The binder covers a largely helical, mostly nonpolar surface of an SCP2 sterol-binding domain-containing protein from Chloroflexota. It is a nanobody, and it meets this surface with both its CDR loops and its framework. Nothing here has been made or tested, so every structure and binding outcome is a computed prediction.

Target sequence: MPTIKQLFEWMPQYANEAAIQGVTKTIQFNVTGDDEGQYYIQVADGKVDTGEGAIENPDATITTPADVWLQITSGQLNGAVAYMTGKFKATGDLTVLMAMQNWFNMPGG

Starting nanobody: QVQLVESVGGLVQPGDSLRLSCAASGPTSSIIIMAWFRQVPGKEREFVSHIDSGGSTTYADSVEGRFTISRDSAKRTVYLQMNTLAPEDTAAYYCAALSKTKHGFGSVLAGISWGQGTLVTVSS

Here is the predicted structure of the unmutated complex.
Amino acid sequence: MPTIKQLFEWMPQYANEAAIQGVTKTIQFNVTGDDEGQYYIQVADGKVDTGEGAIENPDATITTPADVWLQITSGQLNGAVAYMTGKFKATGDLTVLMAMQNWFNMPGG
Amino acid sequence: QVQLVESVGGLVQPGDSLRLSCAASGPTSSIIIMAWFRQVPGKEREFVSHIDSGGSTTYADSVEGRFTISRDSAKRTVYLQMNTLAPEDTAAYYCAALSKTKHGFGSVLAGISWGQGTLVTVSS
């Protein structure tokens, strides 16, 4: 399993260029537990950028334990299951979080 | 599409009990989780409780011990028994259902259906 920091460093490489055209959205992550910290994903100008820290006026905010989010991104835990069972919190424009599945290439289905 | 209809909420006094129900219709065989969320006016929607197809449940800390989720799987109906209600429980309560997908990849929040919400008011 990568660290949360490594995960955010790697995410731009998986961008689905066609799906992010015309998208201007930012997601704030407040990570708890191991590698506790703040991270963001910013989609704009046909690019995905990530970084550490708080960003102003995010479209959506996820508050999650590190291990939960790593399990979601590795496919060990379905993200909607995690949300519906209370394992992480999501606020703001939830349609942005639903759309996020389209922003990244997930080969192998 | 799965459709969800919550029962009528109500106005109650502190300490009262109230039971909400949520009936699912449409392609309900794909539902794997049903849950309750709530939203205080002016605040974000928050998790209250879930029940899965195997009967496993969880509760938000703020309601654990006071609220109980259950279901009637024959009717695809989920219930929320709310005991010892307090003014801070005043909110719109939303039923939610998660349907499995057979050919997509898992992602955040995909496959969730929402009810219209029902207002519960606990007087101060």
């Amino acid at each position: 399993m990568p660290t949360i920091k490594q995960l955010f460093e790697w995410m731009p490489q998986y961008a689905n260029e066609a799906a992010i055209q015309g998208v201007t959205k930012t997601i704030q992550f407040n990570v708890t537990g191991d590698d506790e910290g703040q991270y963001y994903i910013q989609v704009a100008d046909g690019k995905v950028d990530t970084g550490e820290g708080a960003i102003e006026n995010p479209d959506a905010t996820i508050t999650t334990p590190a291990d939960v989010w790593l399990q979601i991104t590795s496919g060990q835990l379905n993200g909607a299951v995690a949300y519906m069972t209370g394992k992480f919190k999501a606020t703001g424009d939830l349609t942005v979080l639903m759309a996020m599945q389209n922003w990244f290439n997930m080969p192998g289905g | 599409q799965v459709q969800l209809v919550e029962s009528v909420g109500g106005l109650v006094q502190p300490g009262d009990s109230l039971r909400l129900s949520c009936a699912a219709s449409g392609p309900t065989s794909s539902i794997i989780i049903m849950a309750w969320f709530r939203q205080v006016p002016g605040k974000e929607r928050e998790f209250v409780s879930h029940i899965d197809s195997g009967g496993s449940t969880t509760y938000a800390d703020s309601v654990e011990g006071r609220f109980t989720i259950s279901r009637d799987s024959a009717k695809r109906t989920v219930y929320l028994q709310m005991n010892t209600l307090a003014p801070e429980d005043t909110a719109a309560y939303y039923c939610a259902a998660l349907s499995k997908t057979k050919h997509g990849f898992g992602s955040v929040l995909a496959g969730i259906s929402w009810g219209q919400g029902t207002l519960v008011t606990v007087s101060s």

Numbering is sequential along each chain and follows no antibody scheme. Every mutation is in the binder. Each candidate is built from, and compared with, the best design so far, called the template.

We begin with L98V+F105W, both in CDR3. Leu98 rests on the target's Ala80, Val81 and Met84, while Phe105 only grazes the target. The predicted verdict is that binding worsens. Trp105 reaches target residues including Trp10, Met11 and Tyr14, but Val98 loses Val81, the binder shifts, and its Phe47 leaves the target. The new packing may come at the expense of the old.

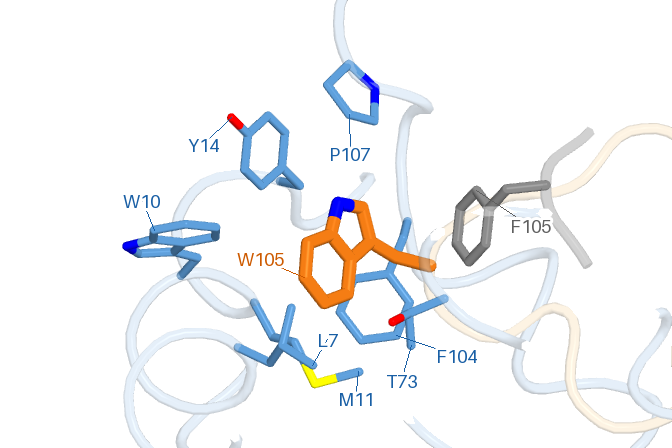
F105W near the target's Trp10, Met11 and Tyr14, with the old side chain gray, the new one orange and target residues blue. These views use one predicted model apiece and draw its polar contacts as dashes; a bond that most other predictions lack is treated as absent in the text.

In T58M+A97V+S107F, Thr58 starts out hydrogen-bonded to the backbone of target Thr85, Ala97 brushes Met84, and Ser107 bonds to Gln101. The model says these mutations weaken the interface. Phe107 finds the target's Ile62, Trp69 and Met100, but the binder moves and both hydrogen bonds go, which probably outweighs the gain.

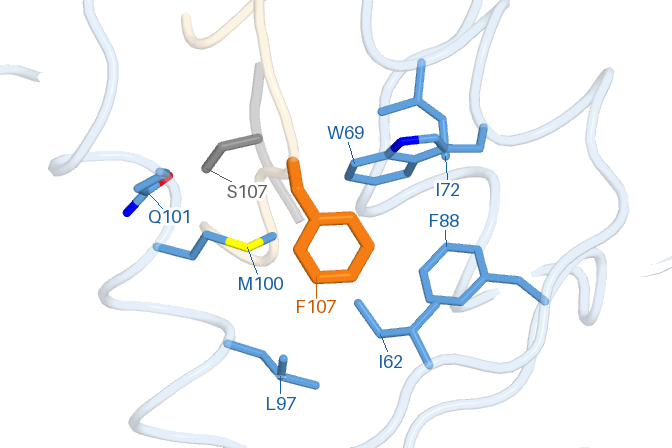
S107F with the target's Ile62, Trp69, Met100 and Gln101.

A96I+L109G changes an alanine against target Met84 and a leucine nestled among target Tyr83, Leu94, Leu97 and Met98. This candidate is predicted to engage the target less tightly than the template. Ile96 still meets Met84, but Gly109 scarcely reaches Met98 and the pose shifts. An emptied hydrophobic pocket is a likely cause.

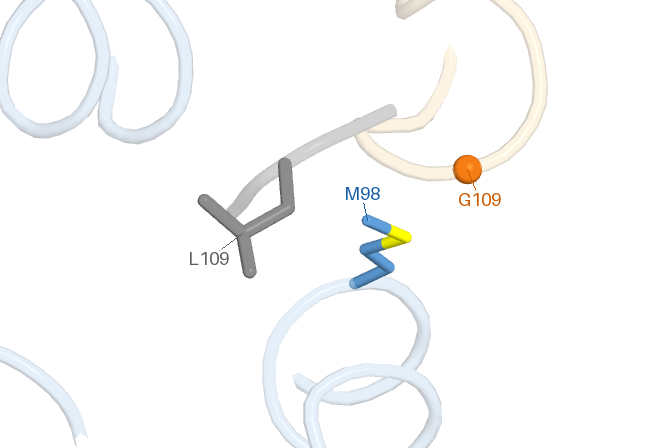
L109G beside the target's Met98.

A35N+F105L alters Ala35, a CDR1 residue against target Met84, along with the lightly engaged Phe105. The modelled grip loosens greatly. Asn35 bonds to the backbone of Met84, and Leu105 lies against target Thr73 and Phe104. These contacts do not explain the loss, though burying a polar amide may be costly.

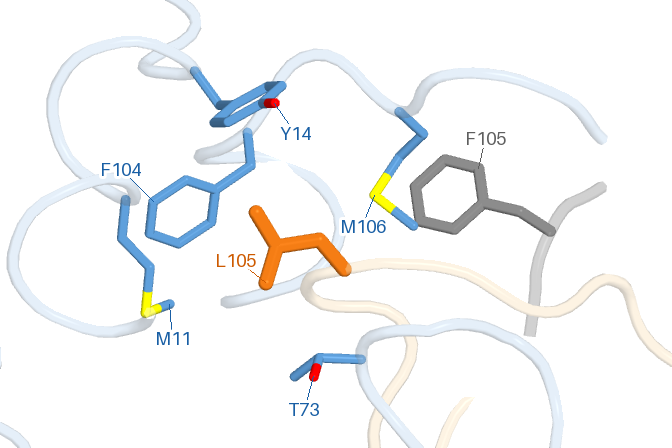
F105L with the target's Thr73, Phe104 and Met106.

I32Y+I112L replaces Ile32, at the fringe of target Val81, and Ile112, which sits on target Tyr83 and Met84. Predicted binding is far worse, and no reliable arrangement of the complex emerges. Leucine branches differently from isoleucine, which could matter in a snug site, but the tyrosine could equally be responsible.

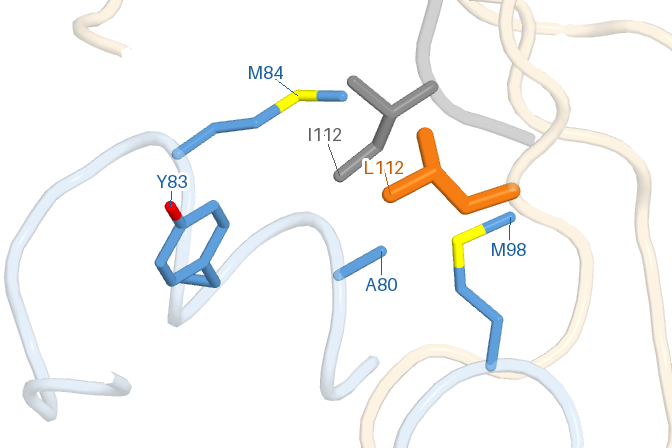
I112L with the target's Ala80, Tyr83 and Met84.

G106L+V108L changes two CDR3 residues: Gly106 has no lasting contact, and Val108 touches target Phe88. The model says the pair strengthens the interface. Leu106 settles against the target's Trp69, Met100 and Phe104, while Leu108 keeps Phe88 and adds Trp69, Ile72 and Gly79. Together they seem to fill nonpolar space that the smaller residues leave open. This candidate becomes the template.

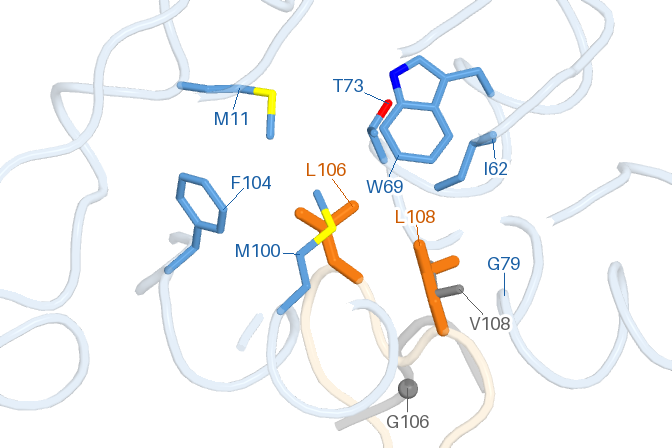
G106L+V108L with the target's Trp69, Gly79, Met100 and Phe104.

L106G+L109G removes the leucine on target Trp69, Met100 and Phe104 and the one on target Tyr83, Leu94 and Leu97. The resulting binder is expected to hold less tightly than the template. Neither glycine packs, the pose shifts, and the binder's Phe105 also loses contacts, suggesting that these leucines help seat the loop.

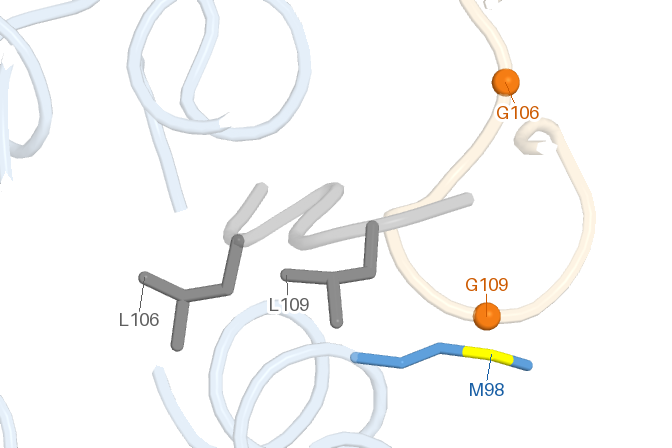
L106G+L109G beside the target's Met98.

S29F+M34V alters CDR1, where Ser29 makes no consistent contact and Met34 skims target Met84. The predicted grip stays about as it was. Phe29 and Val34 are just as peripheral, which probably explains the indifference, although the binder's Leu108 slips off Phe88. The template is kept.

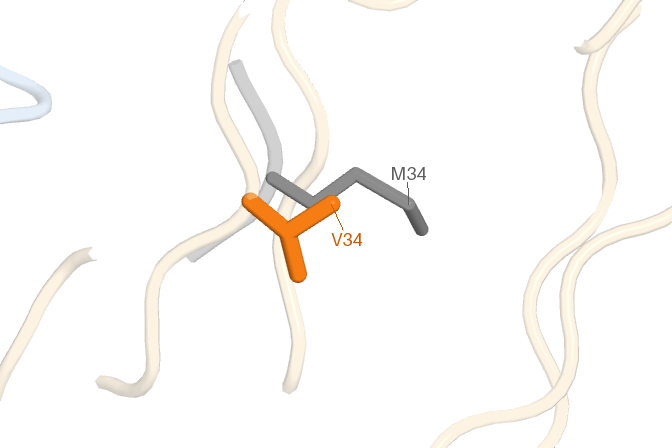
M34V, with no target residue near enough to be drawn.

A35Y+I112V changes two residues that lie against target Met84, with Ile112 also on Tyr83. The computed verdict is much worse binding, and the model cannot place the binder with confidence. Tyrosine may crowd a site that suits alanine, or valine may fit poorly where isoleucine sat.

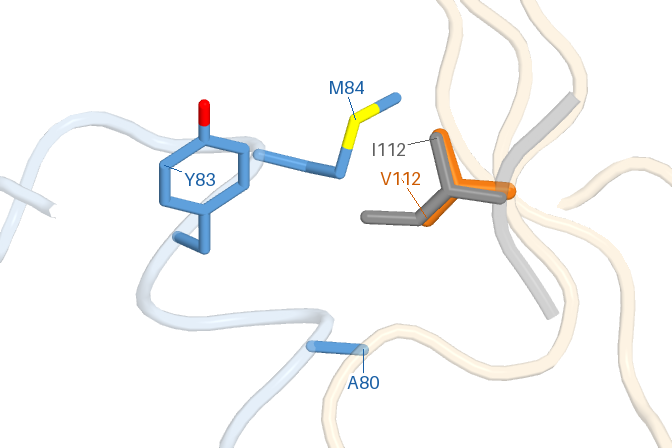
I112V with the target's Ala80, Tyr83 and Met84.

In H50N+L108W, CDR2's His50 begins against target Thr85, and Leu108 among Trp69, Ile72, Gly79 and Phe88. The model says the interface weakens. Asn50 retains Thr85, but Trp108 lies only on Gly79 and Ala80, and the binder's Leu106 loses Trp69. The indole appears too large for the leucine's niche.

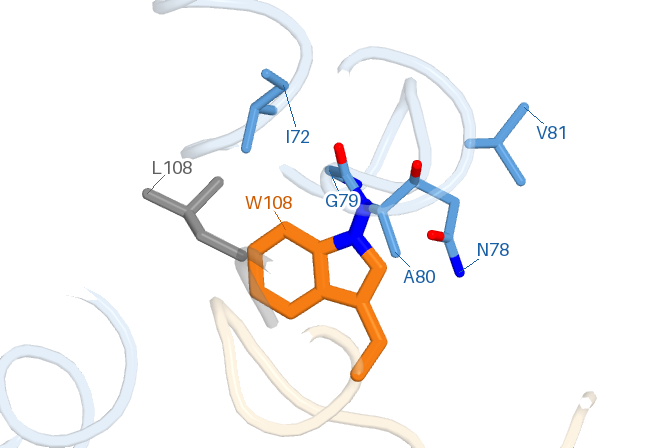
L108W with the target's Ile72, Gly79 and Ala80.

S107G+I112F replaces Ser107, whose backbone now bonds to that of target Ala80, and Ile112 on Tyr83 and Met84. This binder is predicted to engage far less tightly than the template, with no dependable pose. Glycine may make the loop too flexible, or the phenyl ring may not fit.

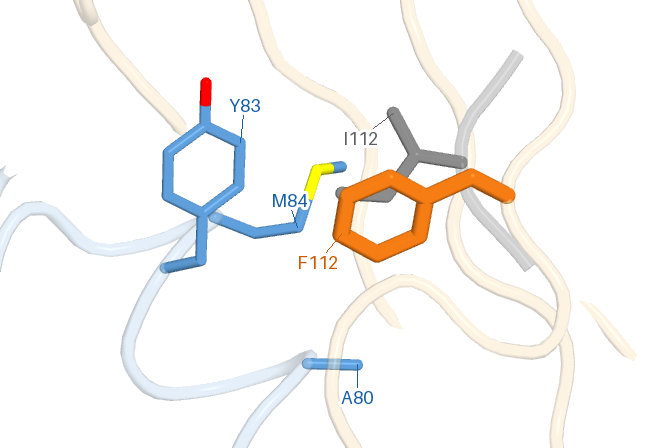
I112F with the target's Ala80, Tyr83 and Met84.

A97R+I112N alters Ala97, at the edge of target Met84, and again Ile112 on Tyr83 and Met84. The modelled grip loosens sharply, and the binder's placement becomes uncertain. Both mutations bring polar groups toward a greasy patch, where shedding water is probably poorly repaid.

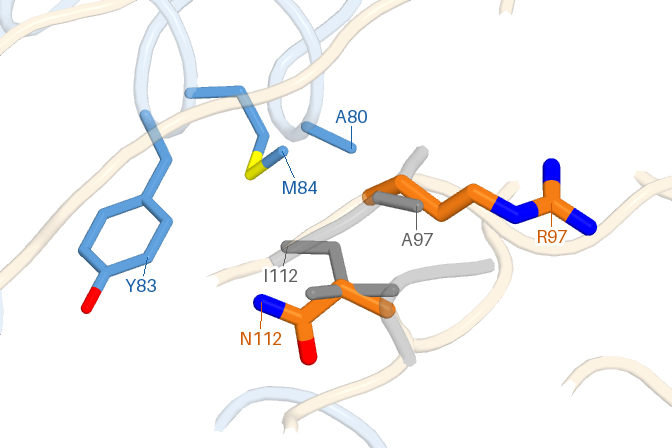
A97R+I112N with the target's Ala80, Tyr83 and Met84.

A96H+L98I+S107D changes Ala96 on target Met84, Leu98 on Ala80, Val81 and Met84, and Ser107 with its backbone bond to Ala80. Predicted binding falls steeply. There is no trustworthy complex to inspect, so added bulk, altered branching and a new charge all remain possible causes.

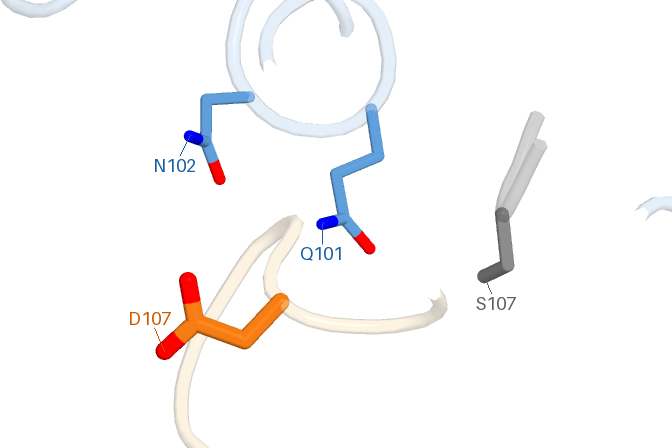
S107D near the target's Gln101 and Asn102.

L109F+A110D replaces the leucine on target Tyr83, Leu94 and Leu97 and an alanine that brushes Ala80 and Gln101. The model says these mutations strengthen the interface. Phe109 keeps the leucine's partners and adds target Ala90 and Met98, while Asp110 stays marginal. Fuller packing of the pocket is the likelier explanation, though neither mutation is tried alone. Both pass into the new template.

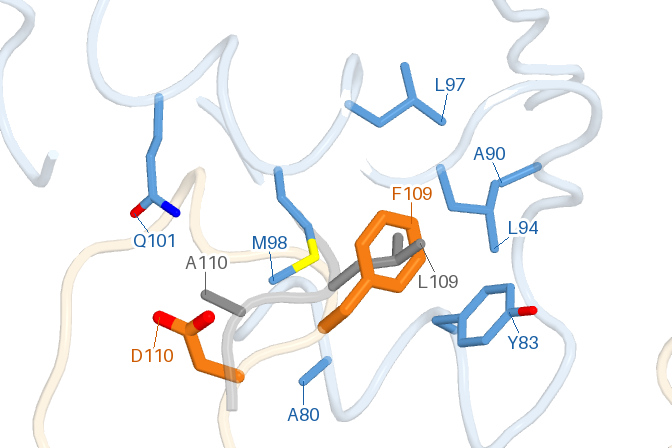
L109F+A110D with the target's Tyr83, Ala90, Leu94, Leu97 and Met98.

In S30G+H103Y+G104R, Ser30 has no stable contact, while His103 and Gly104 only graze the target's Asn78 and Gly109, respectively. This candidate is predicted to engage more tightly than the template. Tyr103 hydrogen-bonds to the backbone of target Ile72 and rests on Gly75, and Arg104 bonds to Gln101 and Asn102. Gly30 remains out of contact. The longer side chains probably help by reaching polar partners around the hydrophobic patch, and all three mutations are carried forward.

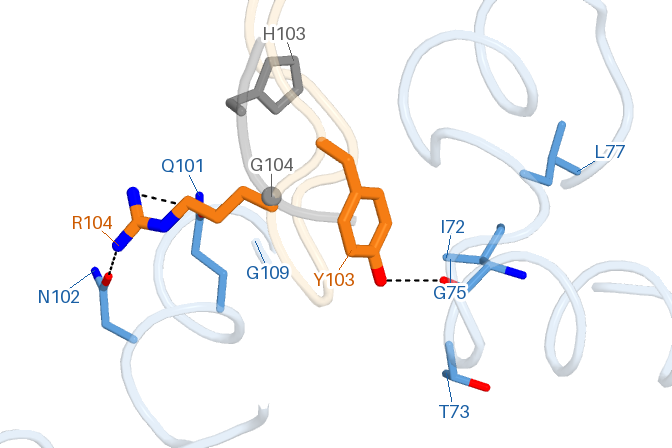
H103Y+G104R with the target's Ile72, Gly75, Gln101 and Asn102.

A96Y+A97M alters two alanines, the first against target Met84 and the second barely reaching it. The computed grip loosens greatly, and no convincing pose remains. The base of CDR3 may lack room for so much bulk.

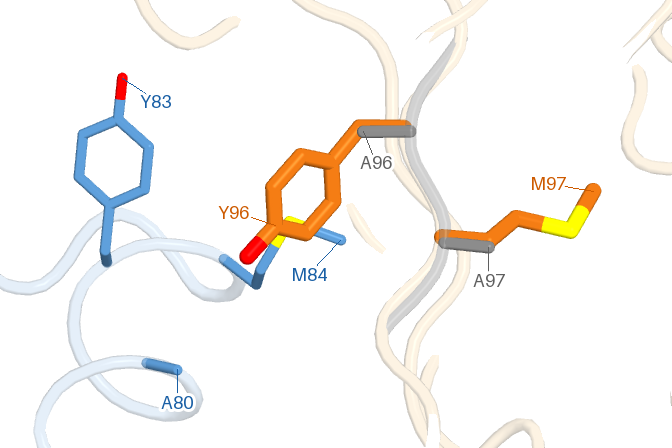
A96Y+A97M with the target's Ala80, Tyr83 and Met84.

The best design overall therefore carries S30G+H103Y+G104R+G106L+V108L+L109F+A110D. Its interface is modelled with confidence, and it is predicted to bind far better than the starting nanobody.

Final nanobody: QVQLVESVGGLVQPGDSLRLSCAASGPTSGIIIMAWFRQVPGKEREFVSHIDSGGSTTYADSVEGRFTISRDSAKRTVYLQMNTLAPEDTAAYYCAALSKTKYRFLSLFDGISWGQGTLVTVSS

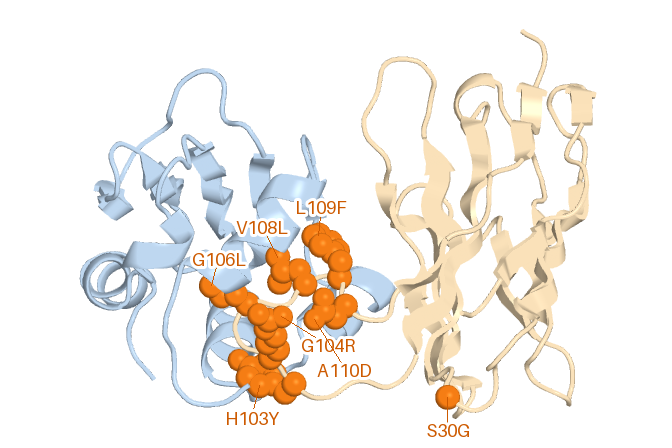
The whole final complex, with the target pale blue, the binder pale orange and the side chains that differ from the start as orange spheres.

What does this target want from a binder? The predictions favor preserving the close fit around its Tyr83 and Met84, supplied by the binder's Ile33, Ala35, Phe37, Phe47, Ala96, Leu98, Ile112 and Trp114, along with His50 and Thr58 at target Thr85. Every candidate that enlarges Ala35 or Ala96, or replaces Ile112, fares worse, although each carries other mutations too.

They also favor hydrophobic CDR3 side chains sized to their sites: leucines at 106 and 108 against target Trp69, and phenylalanine at 109 among target Tyr83, Ala90, Leu97 and Met98. Nearby, they favor long hydrogen-bonding side chains, with Tyr103 reaching the target's Ile72 backbone and Arg104 its Gln101 and Asn102. They argue against glycine at 109, tryptophan at 108, added bulk or polarity around target Met84, and new contacts that displace the binder from those it already has.